# Exploring a minibinder for a VOC domain-containing protein

The target, a VOC domain-containing protein from a Vulcanimicrobiota bacterium (possibly one domain of it): MSKFTTIMLVCSDLERSREFYRDVLDLKVKSSDDRSIDFDLGNGTSLGIHRRTEILAVRPGSLQLGFSVDNVDEFVADARNRGVPIFQDPYDEGAGRIAIVGDPDGYPVQVVSNFKKRR

The starting minibinder, 94 residues long: SEDTPESLKEQLEALKKIRKMLKKAKNLEDAYNVADAIGDFTVEFRKSKGDKILVKIMNKLLVIQYKVQQGNSKNMEKDVKKLIKTVKKGMKKI

Predicted structure:
Amino acid sequence: MSKFTTIMLVCSDLERSREFYRDVLDLKVKSSDDRSIDFDLGNGTSLGIHRRTEILAVRPGSLQLGFSVDNVDEFVADARNRGVPIFQDPYDEGAGRIAIVGDPDGYPVQVVSNFKKRR
Amino acid sequence: SEDTPESLKEQLEALKKIRKMLKKAKNLEDAYNVADAIGDFTVEFRKSKGDKILVKIMNKLLVIQYKVQQGNSKNMEKDVKKLIKTVKKGMKKI
């Protein structure tokens, strides 16, 4: 049986990506070296960030990450103050609240709170 | 690492190309080509880190890239025109 364990993104600058995923998204660094950083996503899964090479290119157009956060409006306010590009300001959709920000390379990152239901 | 007249001229030419592509864009393939050109710009010119004005230009381009990838290219050439003006102002200070 196959199990999902890792997704990898290619970045242009490891330290800028480290700052975004660690400090803006509060992800825990699981391991790192001069080529890549692995962030713990829980349940045996991880997000890998790998520096670009001649073969590994930055490709933000085909993939969107999604994370649950406690408060989308506060998340976006903090992200904006840190210089993070805001792709879509917070809005309501169904019972949830959603925003989209960009990582340093333009990968869209959706943040969502379903706590309008609270249950 | 500093914005030189040569680097700013290259930024200006790249932005002008992106603007022209946005003016002509009519379909999804054109939108992908615009997004790729923006990506090339951000990779090529990110070396000018520490300059808050350049960081804002890069962030605005990333927003434009995202919107273009979502099929929302209307008025984006006018937004790039504003970025061109910002680069031109920087060139006059050098």

The target site is mostly loops. It includes a hydrophobic patch formed by Pro85, Phe87, Ile100 and Pro108, along with charged residues such as Asp13, Arg16, Arg52, Arg59 and Asp105. All structures and binding outcomes here are computed predictions, and none has been measured. Each candidate is made from and compared with the working design, the best so far, which is initially the starting sequence.

## 1. R46K and Y66E

Problem: Binder Arg46, in a loop, lies against the like-charged target Arg16 and hydrogen-bonds to the backbone of target Pro104. Binder Tyr66, in helix 3, rests on target Phe87, Ile100 and Pro108. What do R46K and Y66E do?

Solution: Predicted binding is much weaker, and no reliable bound arrangement emerges. Glutamate probably suits the hydrophobic patch poorly, though the lysine may contribute.

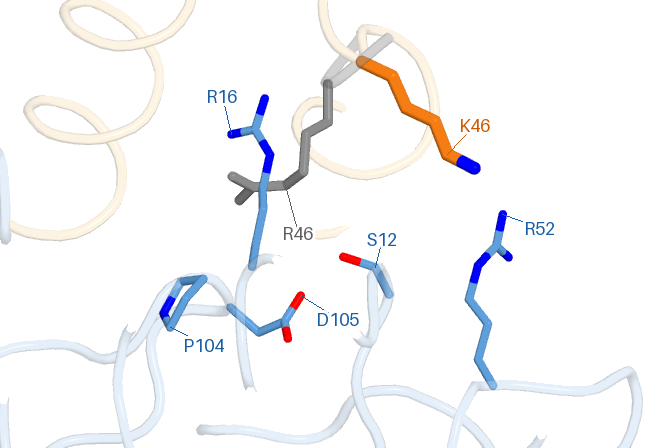
R46K overlaid on the earlier pose, with the old side chain gray, the new one orange, and target residues including Arg16 and Pro104 blue. Only one of the repeated predictions is pictured each time, with dashes for its possible hydrogen bonds; the discussion ignores those that don't recur across predictions.

## 2. N59D and L62Y

Problem: In helix 3, binder Asn59 hydrogen-bonds to the target's Gly83 backbone and touches its Pro85, while binder Leu62 meets target Phe87 and Gly106. How do N59D and L62Y fare?

Solution: The candidate has weaker predicted binding and an uncertain placement. Aspartate lacks asparagine's side-chain hydrogen-bond donor, which could cost the backbone contact.

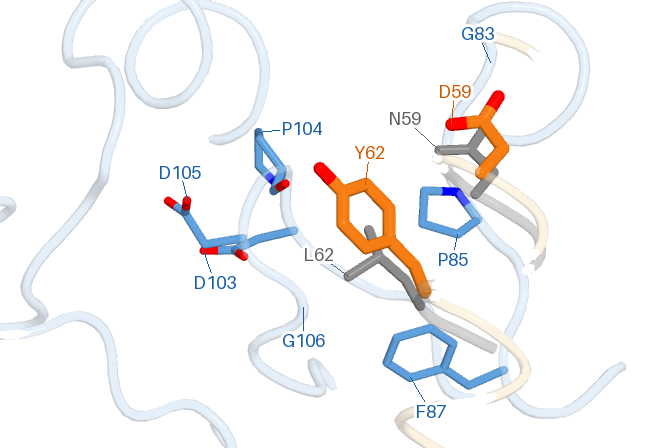
N59D and L62Y overlaid on the earlier pose, near target Gly83, Pro85 and Phe87.

## 3. Q65E and Y66V

Problem: Binder Gln65, in helix 3, grazes target Pro60 and Gly106, and its neighbor Tyr66 covers the hydrophobic patch. What follows from Q65E and Y66V?

Solution: Predicted binding becomes far weaker, leaving no trustworthy contacts to examine. Valine is hydrophobic, but may be too short to replace the ring.

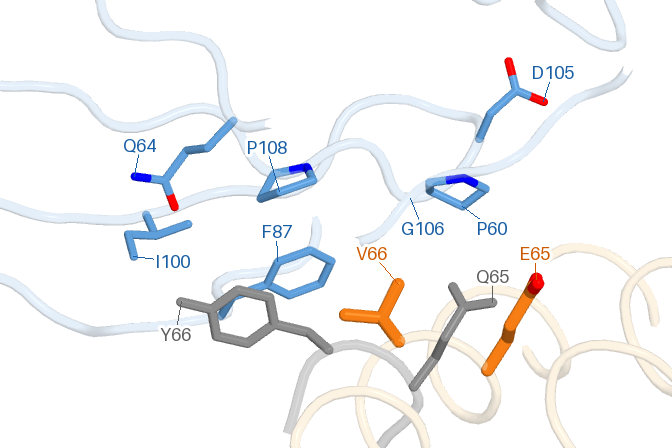
Q65E and Y66V with target Pro60, Phe87, Ile100 and Pro108.

## 4. K49V and Y66R

Problem: Binder Lys49, in helix 3, makes no consistent target contact, whereas binder Tyr66 lies against target Phe87. What happens with K49V and Y66R?

Solution: Binding is predicted to be weaker, and the binder's position is unresolved. Arginine has reach, but its charge is probably unwelcome on a nonpolar surface.

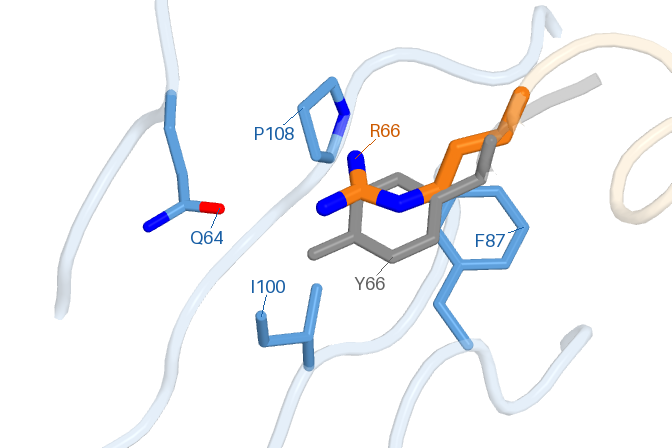
Y66R with target Phe87, Ile100 and Pro108.

## 5. V43L and Q69M

Problem: Binder Val43, in helix 2, brushes target Arg52, and binder Gln69, in helix 3, skims target Pro60 and Gly61. What is the effect of V43L and Q69M?

Solution: Predicted binding is about the same, so neither mutation is kept. Binder Leu43 sits against target Ser12 and Arg52, binder Met69 has no lasting contact, and binder Asp36 gains a salt bridge to target Arg59. The added contacts bring no evident benefit.

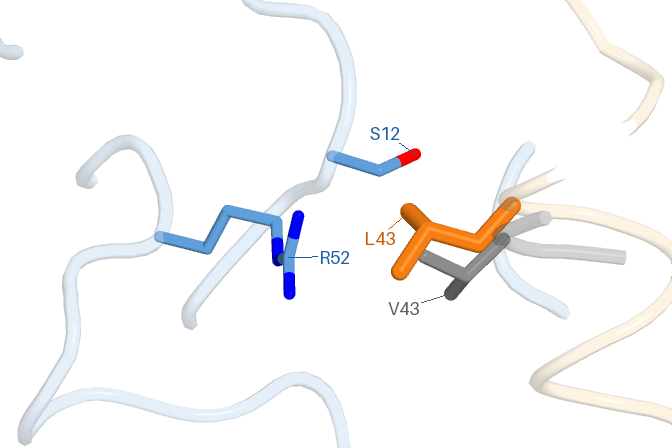
V43L with target Ser12 and Arg52.

## 6. N59R and Y66R

Problem: Binder Asn59 contacts target Gly83 and Pro85, and binder Tyr66 spans target Phe87, Ile100 and Pro108. How does the design respond to N59R and Y66R?

Solution: Much weaker binding is predicted, with no dependable pose. The drop exceeds that of candidate 4, which shares Y66R, suggesting that losing Asn59 adds a cost.

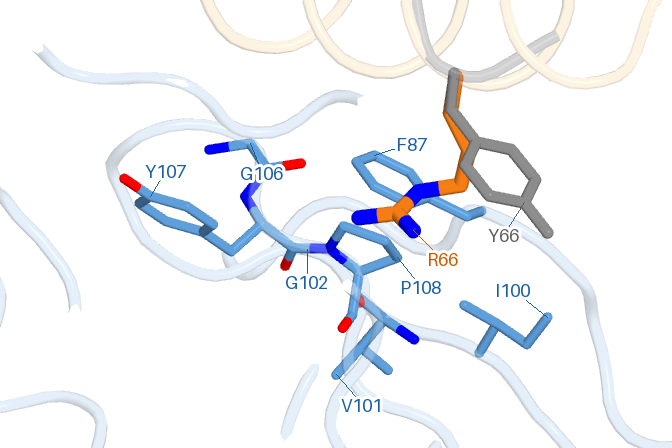
Y66R overlaid on the earlier pose, near target Phe87, Ile100 and Pro108.

## 7. R46Q and L62Y

Problem: Binder Arg46 touches target Arg16 and Pro104, and binder Leu62 leans on target Phe87 and Gly106. Where do R46Q and L62Y lead?

Solution: Predicted binding is essentially unchanged, and the working design stays. Binder Gln46 hydrogen-bonds to target Ser12 and Asp105. Binder Tyr62 keeps leucine's partners and adds target Asp105 and Pro104, hydrogen-bonding to the latter's backbone. Binder Asp40 also gains a salt bridge to target Arg59. Tyrosine apparently fits in this combination, which casts suspicion on N59D in candidate 2.

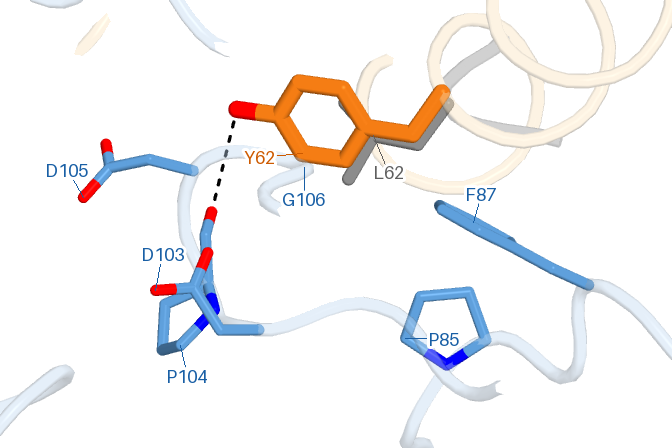
L62Y with target Phe87, Pro104, Asp105 and Gly106.

## 8. K49A and Y66H

Problem: Binder Lys49 has no regular target partner, while binder Tyr66 occupies the hydrophobic patch. What comes of K49A and Y66H?

Solution: The pair gives weaker predicted binding, without a well-defined complex. Histidine retains a ring, but a smaller, more polar one that may cover the patch less well.

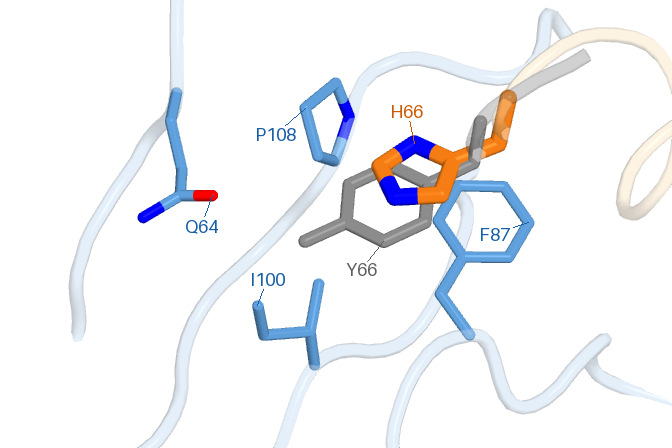
Y66H with target Phe87, Ile100 and Pro108.

## 9. R46W and Q65P

Problem: Binder Arg46 meets target Arg16 and Pro104, and binder Gln65 lightly touches target Pro60 and Gly106. What do R46W and Q65P change?

Solution: Predicted binding is weaker, and the new contacts are uncertain. Proline could distort helix 3 right beside Tyr66, although the bulky tryptophan cannot be ruled out.

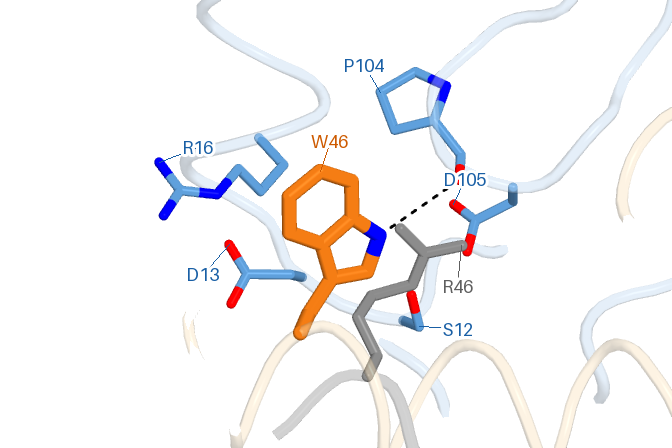
R46W with target Ser12, Arg16 and Pro104.

## 10. Q65W and Y66I

Problem: Binder Gln65 just reaches target Pro60 and Gly106, while binder Tyr66 presses on the hydrophobic patch. How do Q65W and Y66I perform?

Solution: Binding is far weaker in the prediction, which cannot place the binder reliably. Branched isoleucine probably fails to reproduce tyrosine's flat face, and a ring next door does not appear to compensate.

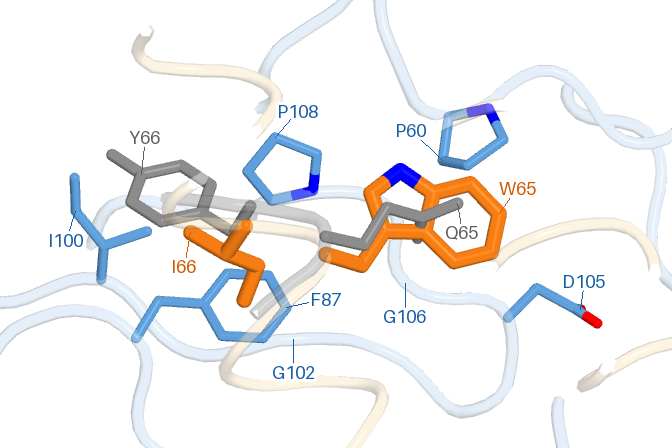
Q65W and Y66I overlaid on the earlier pose, near target Pro60, Phe87 and Pro108.

## 11. R46M and Y66D

Problem: Binder Arg46 bonds to the backbone of target Pro104, and binder Tyr66 contacts target Phe87, Ile100 and Pro108. What results from R46M and Y66D?

Solution: The result is much weaker predicted binding, with no settled pose. Candidate 7 suggests Arg46 is replaceable, so the short, charged aspartate is the likelier cause.

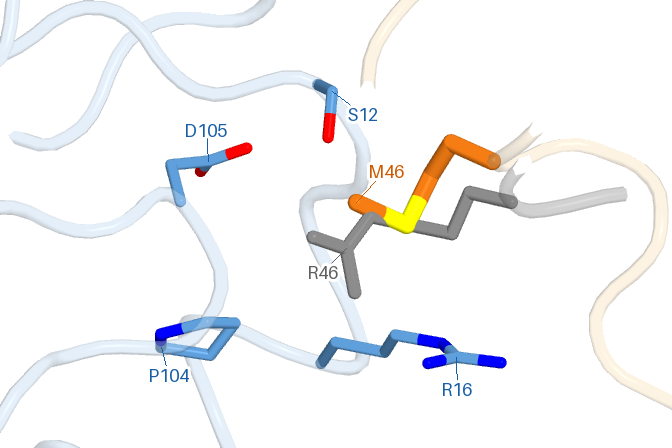
R46M overlaid on the earlier pose, near target Arg16 and Pro104.

## 12. N59H and V63F

Problem: Binder Asn59 engages target Gly83 and Pro85, and binder Val63, a turn along helix 3, touches target Phe87. What happens with N59H and V63F?

Solution: Predicted binding comes out weaker, and the bound geometry is unclear. Either larger side chain might crowd this target loop, and histidine may miss the backbone hydrogen bond.

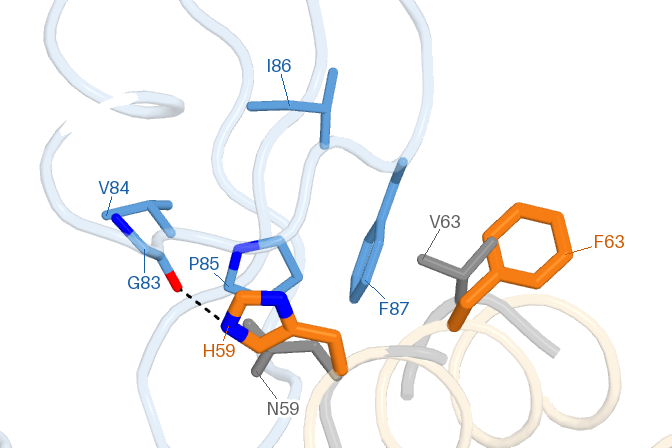
N59H and V63F with target Gly83, Pro85 and Phe87.

## 13. D36E and K88E

Problem: Neither binder Asp36, in helix 2, nor binder Lys88, in helix 4, contacts the target consistently. What do D36E and K88E do?

Solution: Predicted binding is much stronger, and this candidate becomes the working design. The binder shifts, with its Glu36 forming salt bridges to target Arg52 and Arg59 and a hydrogen bond to the backbone of target Val58. Binder Glu29 pairs with target Arg59, and binder Tyr32 settles against target Arg59 and Pro60. Binder Arg46 loses its bond to target Pro104.

Glutamate's extra methylene plausibly brings its charge within reach of the arginines. Binder Glu88 has no steady contact, but could help through overall charge.

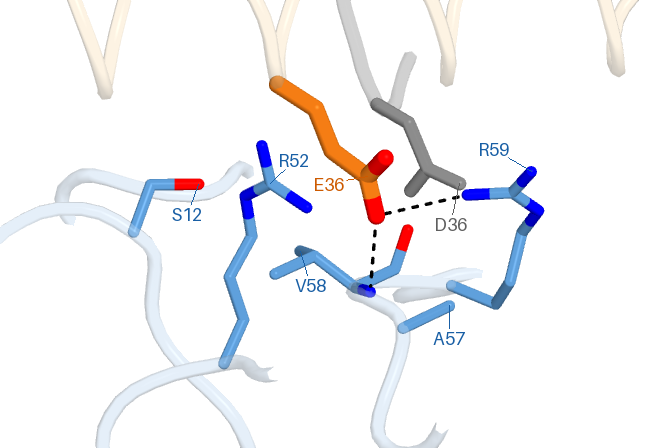
D36E with target Arg52, Val58 and Arg59, the old binder overlaid on the new pose.

## 14. E36D and L62Y

Problem: Binder Glu36 now bridges target Arg52 and Arg59, and binder Leu62 touches target Phe87, Asp105 and Gly106. How do E36D and L62Y fare?

Solution: They leave predicted binding far weaker and the pose undetermined. Since L62Y is tolerated in candidate 7, shortening the acid is the likelier cause, though tyrosine may fit the shifted interface differently.

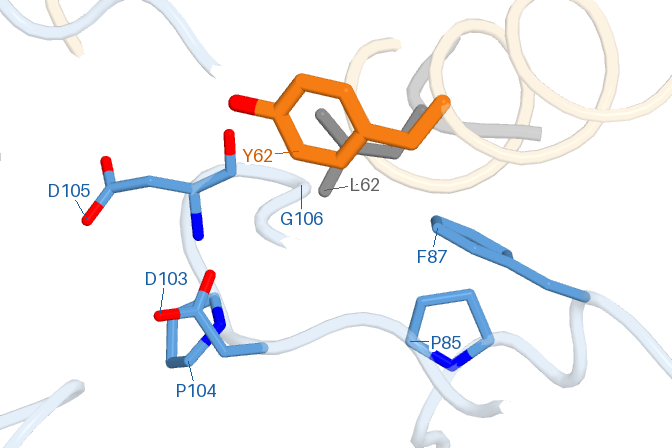
L62Y with target Phe87, Asp105 and Gly106.

## 15. D40Y and Y66V

Problem: Binder Asp40, in helix 2, forms a salt bridge with target Arg52, and binder Tyr66 still covers the hydrophobic patch. What follows from D40Y and Y66V?

Solution: Much weaker binding is predicted, with no credible placement. The mutations remove both a charge partner and the ring on the patch, and either loss could matter.

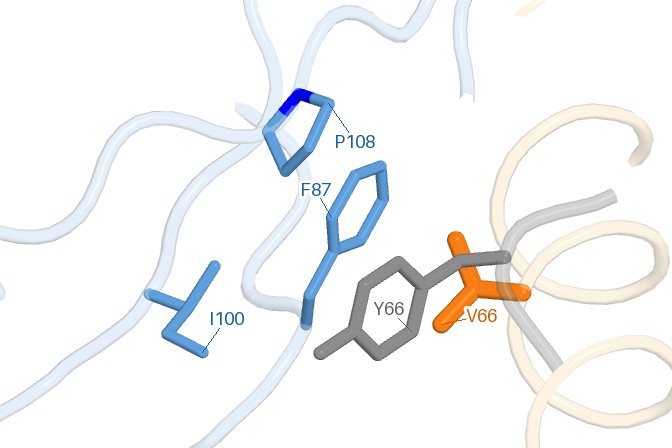
Y66V with target Phe87, Ile100 and Pro108.

## 16. V55T and V63F

Problem: In helix 3, binder Val55 rests on target Arg16, and binder Val63 on target Phe87. What is the effect of V55T and V63F?

Solution: Predicted binding is far weaker, and the binder moves. Its Thr55 only grazes target Gly83, while its Phe63 touches target Phe87. Binder Arg46 returns to target Arg16 and Pro104, but binder Glu29 and Tyr32 lose their hold on target Arg59. Phenylalanine's bulk may force the move, though threonine could share the blame.

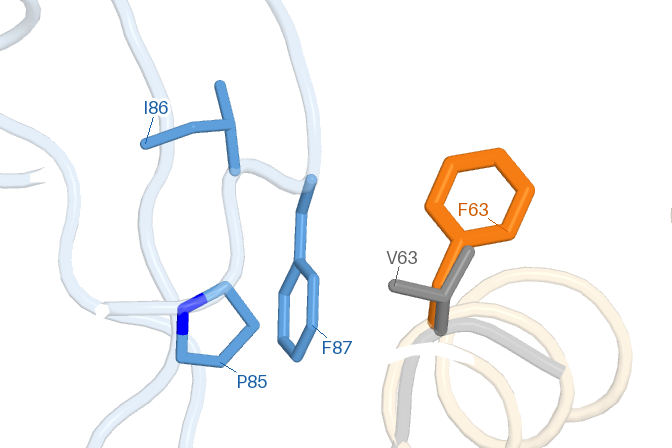
V63F with target Pro85, Ile86 and Phe87.

## 17. G39S and V63L

Problem: Binder Gly39, in helix 2, has glancing contact with target Ser12 and Asp13, and binder Val63 meets target Phe87. Where do G39S and V63L lead?

Solution: The pair gives stronger predicted binding, and both mutations join the working design. Binder Ser39 brushes target Ser12, and binder Leu63 lies against target Phe87. Hydrogen bonds from binder Asn33 to target Arg59 and from binder Glu36 to target Val58 disappear. Leucine may fit more snugly and favors helices, but the contacts alone do not explain the gain.

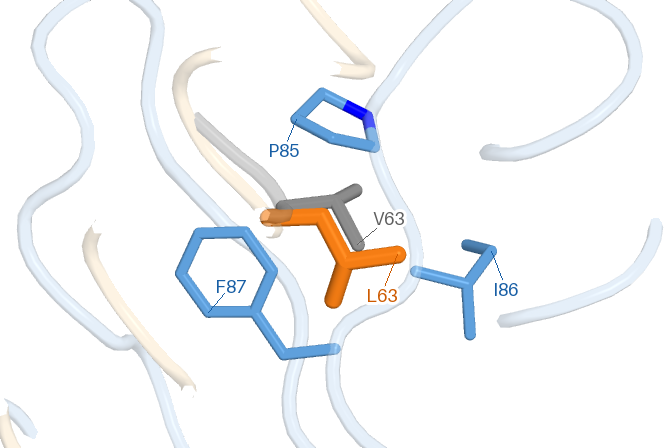
V63L with target Pro85, Ile86 and Phe87.

## 18. E36K and M58Q

Problem: Binder Glu36 holds a salt bridge to target Arg52, and binder Met58, in helix 3, skims target Pro104. What comes of E36K and M58Q?

Solution: Binding is predicted to be weaker. Binder Lys36 still touches target Arg52, now putting like charges together, while binder Gln58 keeps the faint contact with target Pro104. Trading attraction for repulsion is the probable cause.

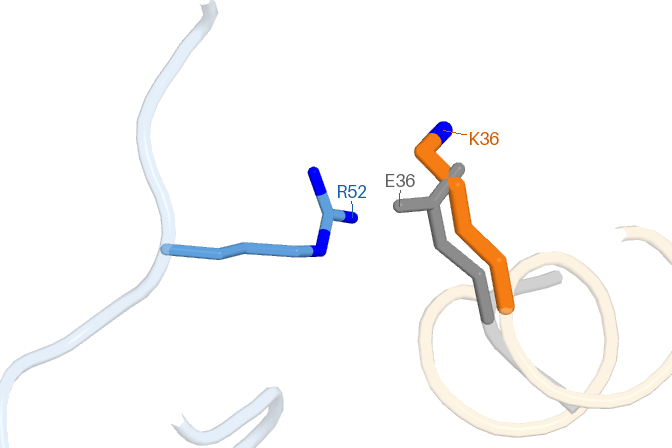
E36K with target Arg52.

## 19. Y66K and Q69N

Problem: Binder Tyr66 sits on target Phe87, Ile100 and Pro108, and binder Gln69 against target Gly61. How does the design respond to Y66K and Q69N?

Solution: Predicted binding turns much weaker, with no reliable complex. Flexible, charged lysine is probably a poor substitute for the ring, and the shorter asparagine may also lose contact.

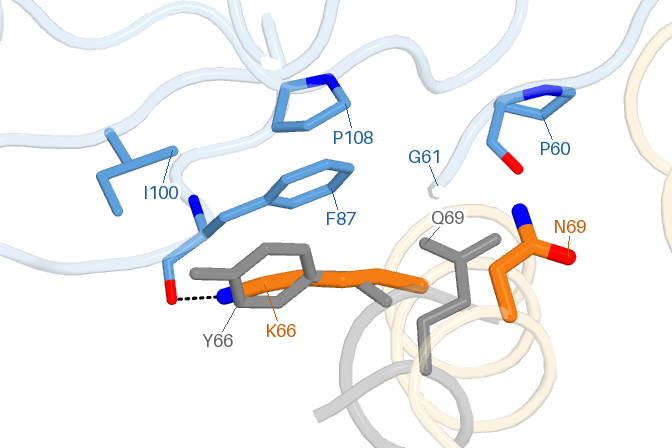
Y66K and Q69N with target Gly61, Phe87, Ile100 and Pro108.

## What does this target want from a binder?

The best design overall is candidate 17, which carries D36E, G39S, V63L and K88E: SEDTPESLKEQLEALKKIRKMLKKAKNLEDAYNVAEAISDFTVEFRKSKGDKILVKIMNKLLLIQYKVQQGNSKNMEKDVKKLIKTVEKGMKKI

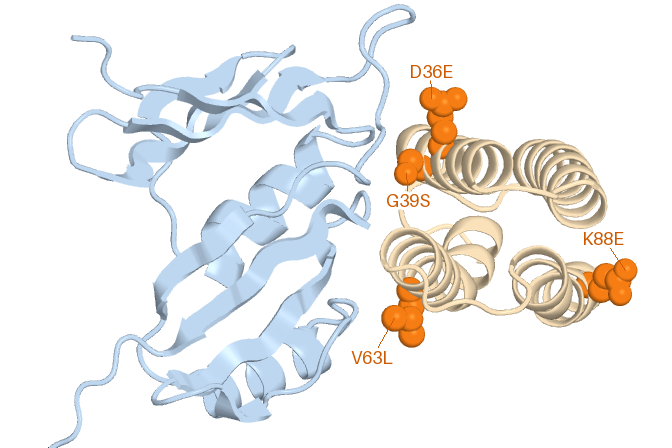
The whole final complex, with the target pale blue, the binder pale orange, and side chains that differ from the start as orange spheres.

Its predicted binding is much stronger than that of the starting design, and its interface is confidently modelled. Because the mutations come in pairs, preferences at single positions remain inferences.

On binder helix 2, the predictions favor acids facing the target's arginines. Binder Glu36 and Asp40 pair with target Arg52, and binder Glu29 with target Arg59, which binder Tyr32 also touches. Position 36 seems to need both glutamate's charge and its length. Binder Val43 and Arg46 contact target Asp13, though both tolerate some change in the starting design.

On binder helix 3, the predictions favor Tyr66 across target Phe87, Ile100 and Pro108, leucines at 62 and 63 against the same phenylalanine, and asparagine at 59 for the hydrogen bond to the target's Gly83 backbone.

They disfavor a shorter or positive side chain at binder position 36, phenylalanine at 63, proline at 65 and replacement of Asn59. Most consistently, every candidate that gives up Tyr66 has weaker predicted binding.